Scientist: The starting design is a nanobody against bacterial Dopa 4,5-dioxygenase.

Target: MPHFPDYHAHVYFDPEEAEEAGALCKAMKDSLGIAMGRVHSRPVGPHPRGSCQMTIPADRIGEALEWMMLNRGRFTVFCHGNSGNDLADHTAHVMWLGPSEALDISQFLPR

Starting binder: EVQLVESGGGLVQPGGSLRLSCAASGFTSSILVMAWYRQAPGKGRELVAGIANNGNTAYADSVKGRFTISRDNAKNTLYLQMNSLRPEDTAVYYCAAIALDVRDPRDDLYYWGQGTLVTVSS

With each chain numbered sequentially, how does the binder sit?

Colleague: Its CDR1 residues Leu32 and Val33 meet target Leu87, while Val33 and framework Leu47 cover target Leu109. CDR2 lies along target Thr91, Ala102 and Ser106. Framework Tyr37 and CDR3's Ile98 and Tyr110 gather around target Pro110, and CDR3 hydrogen-bonds to target Asn85. All structures and binding effects here are computed and would need experimental confirmation.

Scientist: What does Ser30→Asn in CDR1 do?

Colleague: Predicted binding is unchanged. Neither side chain makes lasting contact with the target, which probably explains why. The starting design remains the current lead.

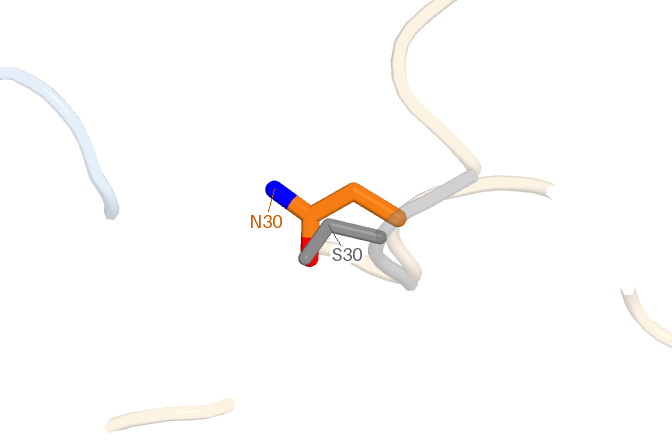
Binder Ser30→Asn, old side chain gray and new orange; target residues, blue in close-ups, are too distant to appear. Dashes in these pictures mark polar contacts in a single prediction; the text follows the consensus of the predictions, so the two can differ.

Scientist: And Asn53→Val in CDR2 with Asp107→Lys in CDR3?

Colleague: The pair is predicted to bind better and becomes the current lead. Valine rests against target Thr91, which asparagine only grazes, plausibly suiting threonine's methyl group. Position 107 reverses charge but still just brushes target Asn85. Either substitution could be responsible.

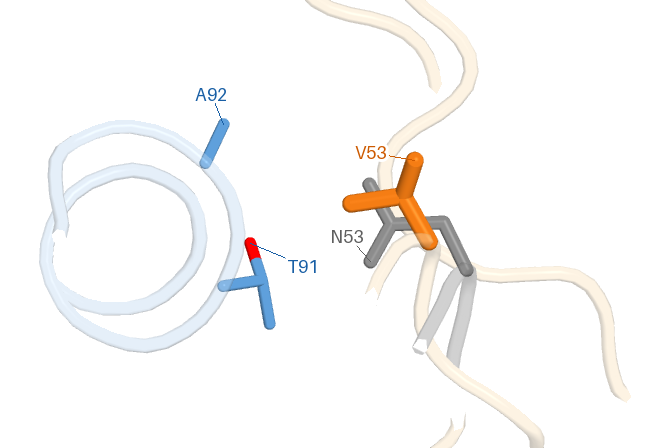
Binder Asn53→Val beside target Thr91 and Ala92.

Scientist: What about Arg106→Asn with Lys107→Asn in CDR3?

Colleague: Predicted binding is weaker. Arg106 skims target Ser83, Gly84 and Asn85, whereas Asn106 settles against Gly84, and position 107 loses its faint contact. Binder Arg45 gains a hydrogen bond to target Arg111, so the contacts don't readily explain the decline.

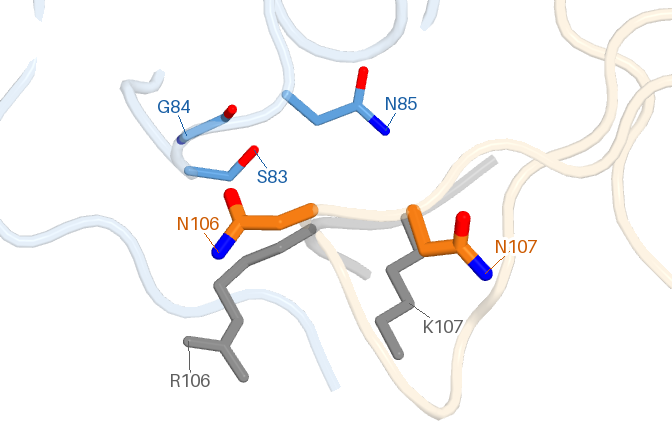
Binder Arg106→Asn and Lys107→Asn near target Ser83, Gly84 and Asn85.

Scientist: How does Leu100→His in CDR3 fare?

Colleague: It is predicted to impair binding severely. Leucine lightly touches target Asn85, Ala88 and His93; with histidine, the binder cannot be placed reliably. A rigid ring may fit this edge poorly.

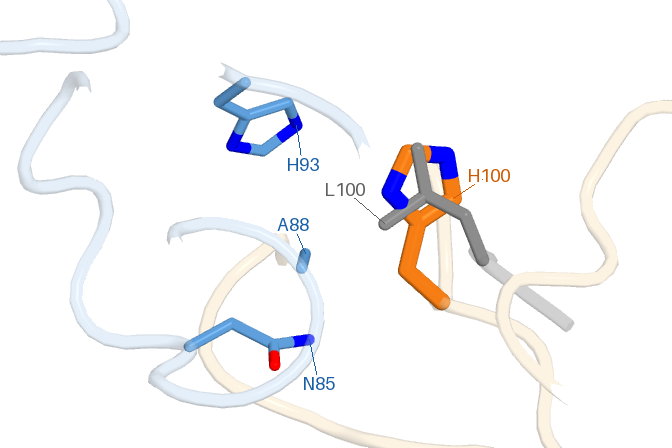
Binder Leu100→His with target Asn85, Ala88 and His93.

Scientist: And Ile98→Leu with Leu100→Arg?

Colleague: Predicted binding is far weaker, with no dependable arrangement of the complex. Binder Ile98 bridges target Leu87 and Pro110, so altered branching might spoil that nonpolar fit, or the long arginine might lack room.

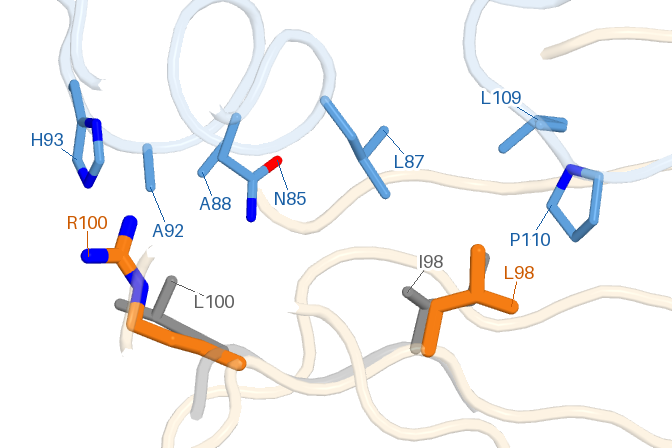
Binder Ile98→Leu and Leu100→Arg amid target residues including Asn85, Leu87 and Pro110.

Scientist: What happens with Gly50→Glu in CDR2 and Tyr110→Trp?

Colleague: This step is predicted to be very damaging, and the binder's placement becomes uncertain. Gly50 sits just within reach of target Leu109, where glutamate could bury a charge. Tryptophan could also crowd target Pro110, against which the tyrosine lies.

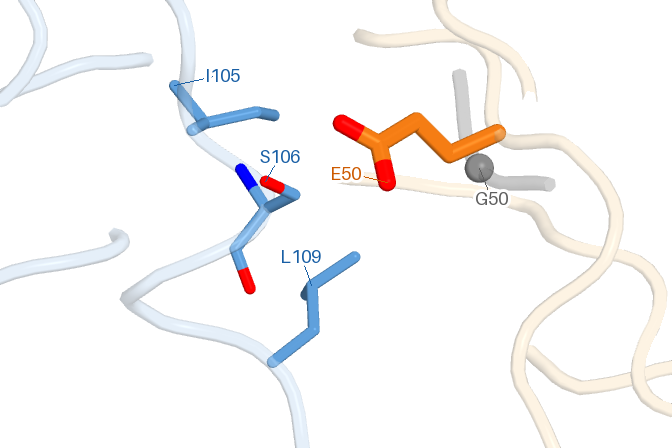
Binder Gly50→Glu near target Ile105, Ser106 and Leu109.

Scientist: What about Val33→His with Arg106→Asn?

Colleague: That design is predicted to bind far worse, and its contacts can't be assigned reliably. Val33 nestles between target Leu87 and Leu109, which probably disfavor a larger, polar ring. However, Arg106→Asn also features in an earlier setback and may contribute.

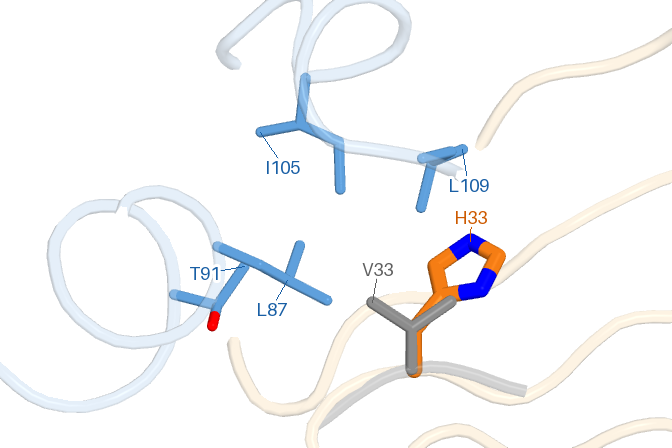
Binder Val33→His with target Leu87, Thr91, Ile105 and Leu109.

Scientist: And Leu32→Asn with Arg106→Leu?

Colleague: The pair is predicted to be tolerated, without displacing the current lead. Position 32 trades nonpolar contact with target Leu87 and Ala88 for a hydrogen bond to Thr91, and Leu106 leans on target Ser83. Binder Asn56 and Thr57 gain hydrogen bonds to the target backbone, while Val53, Asn56 and Ile98 lose some packing. These changes may cancel.

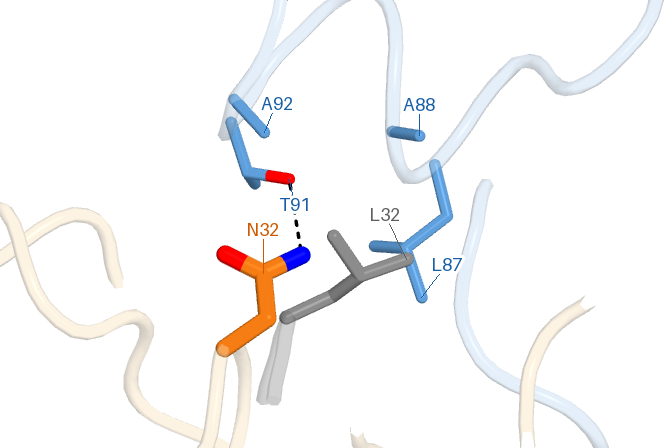
Binder Leu32→Asn beside target Leu87, Ala88, Thr91 and Ala92.

Scientist: What do Pro105→Leu and Tyr110→Phe do in CDR3?

Colleague: Predicted binding stays similar, so neither is kept. Position 105 still meets target His3 and bonds to Asn85 through its backbone, which either residue can supply. Phenylalanine preserves the contact with target Pro110, suggesting that tyrosine's hydroxyl is dispensable.

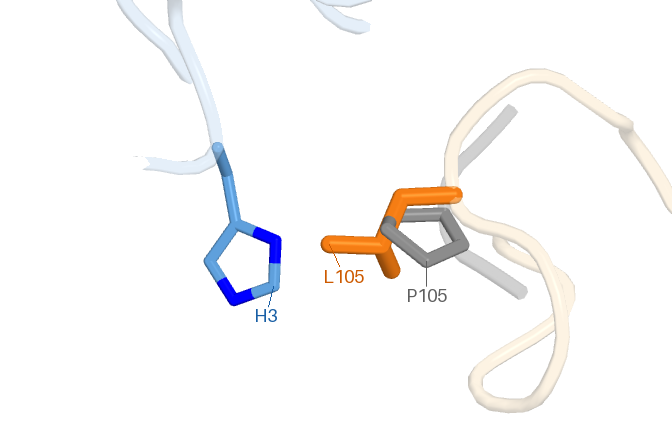
Binder Pro105→Leu next to target His3.

Scientist: How about Ala58→Lys in CDR2 with Arg106→Gln?

Colleague: Together they are predicted to impair binding. Lysine retains alanine's contact with target Ser106, and glutamine replaces arginine's glancing contacts with a closer one at target Gly84. The contacts offer no clear cause.

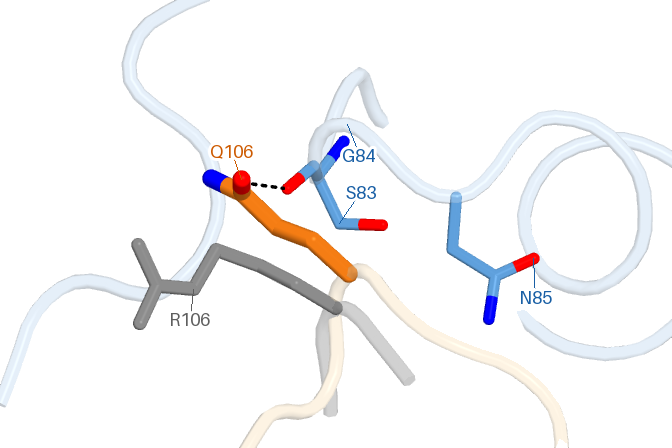
Binder Arg106→Gln near target Ser83, Gly84 and Asn85.

Scientist: And Asn54→His in CDR2 with Tyr110→Met?

Colleague: Predicted binding is about level, and the current lead stands. Position 54 shifts its light contacts from target His90 and Thr91 to Thr91 and Ala92, while binder Val53 loses its packing against Thr91. Methionine still covers target Pro110, so an aromatic ring seems optional there.

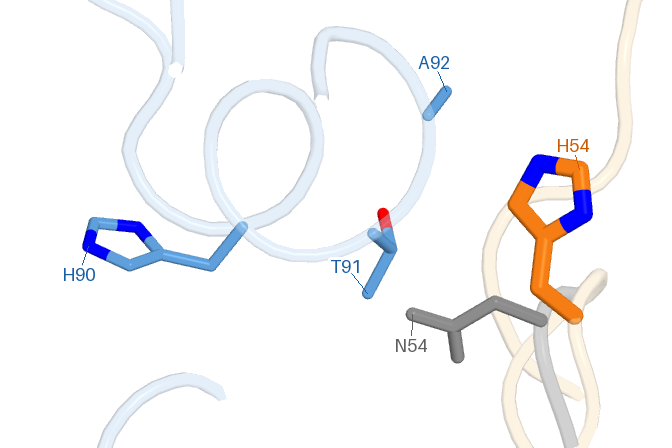
Binder Asn54→His with target His90, Thr91 and Ala92.

Scientist: What comes of Lys107→Asn with Asp108→Pro in CDR3?

Colleague: This step is predicted to be neutral and isn't carried forward. Asn107 falls out of contact, and proline only grazes target Asn85, to which aspartate hydrogen-bonds. That bond appears not to be essential.

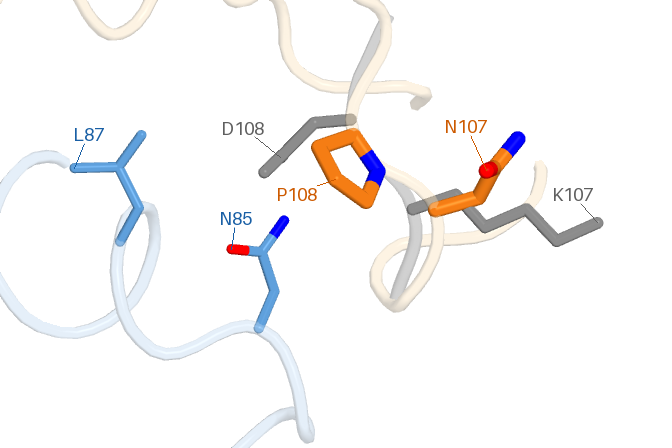
Binder Lys107→Asn and Asp108→Pro near target Asn85 and Leu87.

Scientist: And Asp108→Tyr alone?

Colleague: It is predicted to bind worse. Tyrosine keeps the hydrogen bond and presses against target Asn85, Leu87 and Pro110, while binder Leu100 closes on target Ala88. But binder Tyr37 loses packing against Pro110, as does Ile98 against Leu87. The ring may displace more useful contacts than it adds.

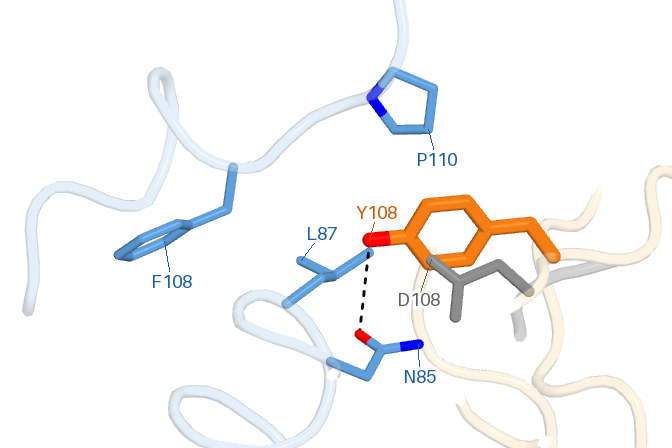
Binder Asp108→Tyr among target Asn85, Leu87, Phe108 and Pro110.

Scientist: What does Ala58→Ile do?

Colleague: Predicted binding is much stronger, making this the current lead. Alanine reaches only target Ser106; isoleucine also reaches Ile105, probably burying more nonpolar surface. Binder Val53 and Asn54 gain contacts with target Ala92 and Thr91, respectively, and framework Arg45 hydrogen-bonds to target Arg111's backbone.

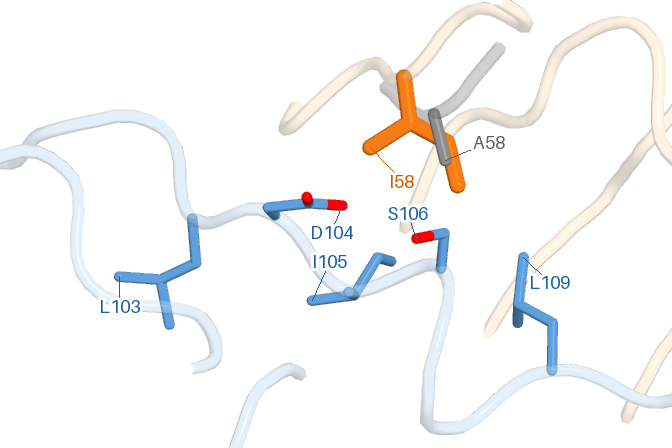
Binder Ala58→Ile beside target residues including Ile105 and Ser106.

Scientist: What about Ile58→Ala with Asp108→Gly?

Colleague: The combination is predicted to be highly damaging. Alanine gives up target Ile105, neighboring CDR2 contacts disappear, and glycine loses the hydrogen bond to target Asn85. The previous step implicates the reversion, though glycine's flexibility may add to the cost.

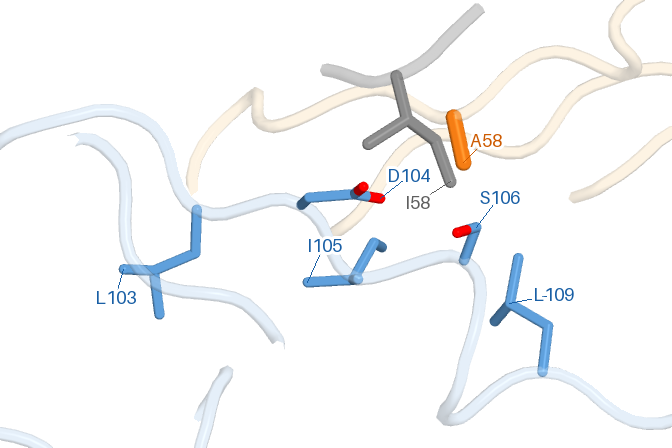
Binder Ile58→Ala beside target residues including Ile105 and Ser106.

Scientist: And Val53→Ser with Asp108→Leu?

Colleague: Predicted binding is much weaker. Serine abandons valine's contacts with target Thr91 and Ala92, and binder Ala52 and Asn54 also loosen from Thr91. Leucine swaps the hydrogen bond for packing against target Asn85 and Leu87. Losing CDR2's hold on the helix is a plausible cause, but neither substitution is isolated.

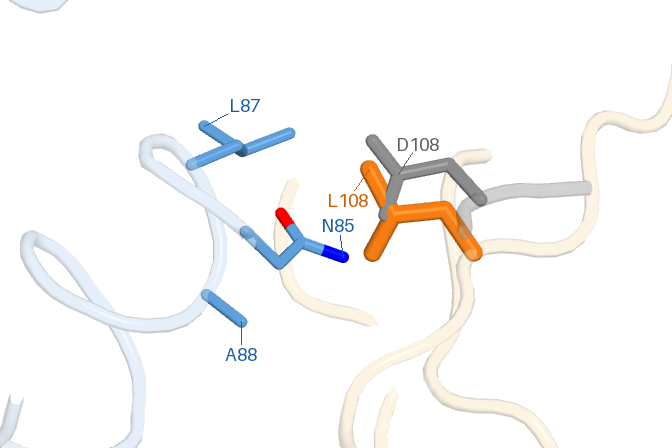
Binder Asp108→Leu with target Asn85, Leu87 and Ala88.

Scientist: How do Leu100→Asp and Asp108→Asn fare?

Colleague: They are predicted to be advantageous and join the current lead. Asp100 still brushes target Asn85 but no longer Ala88, and Asn108 retains the hydrogen bond to Asn85. Contacts don't explain the gain; moving the negative charge within CDR3 might help.

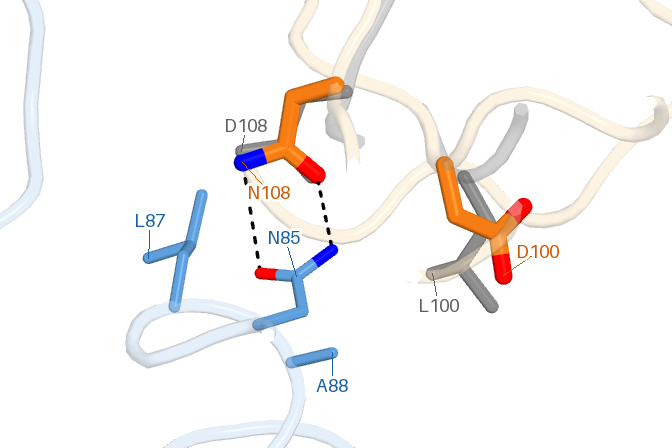
Binder Leu100→Asp and Asp108→Asn near target Asn85, Leu87 and Ala88.

Scientist: Which design is best overall?

Colleague: The one carrying Asn53→Val, Ala58→Ile, Leu100→Asp, Asp107→Lys and Asp108→Asn. It is predicted to bind far better than the start, with a confidently modelled interface.

Final binder: EVQLVESGGGLVQPGGSLRLSCAASGFTSSILVMAWYRQAPGKGRELVAGIAVNGNTIYADSVKGRFTISRDNAKNTLYLQMNSLRPEDTAVYYCAAIADDVRDPRKNLYYWGQGTLVTVSS

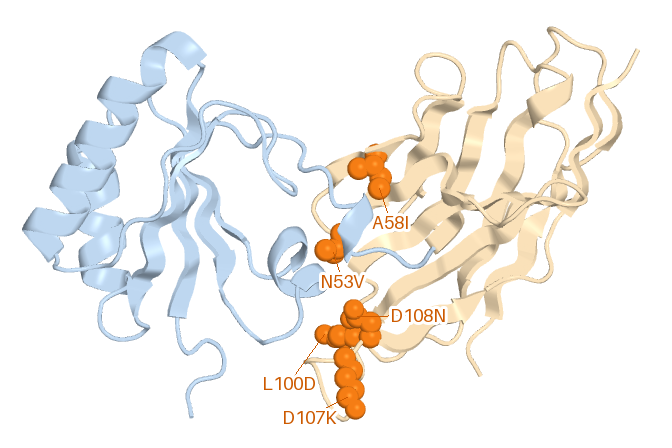
The final complex, target pale blue and binder pale orange, with substituted side chains as orange spheres.

Scientist: So what does this target want from a binder?

Colleague: The predictions favor nonpolar cover for target Leu87, Leu109 and Pro110, supplied by binder Val33, Tyr37, Leu47, Ile98 and Trp112, with tyrosine, phenylalanine or methionine at binder position 110. In CDR2 they favor branched hydrophobic residues: most clearly Ile58 against target Ile105, and probably Val53 against target Thr91 and Ala92. Near target Asn85, they favor compact polar side chains, with Asp100 and Asn108 supported only as a pair.

They argue against histidine at binder position 100 and tyrosine at 108. Less certainly, since the evidence comes from paired substitutions, they also discourage arginine at 100, serine at 53, and large polar or charged replacements for Val33 and Gly50, which face the target's leucines.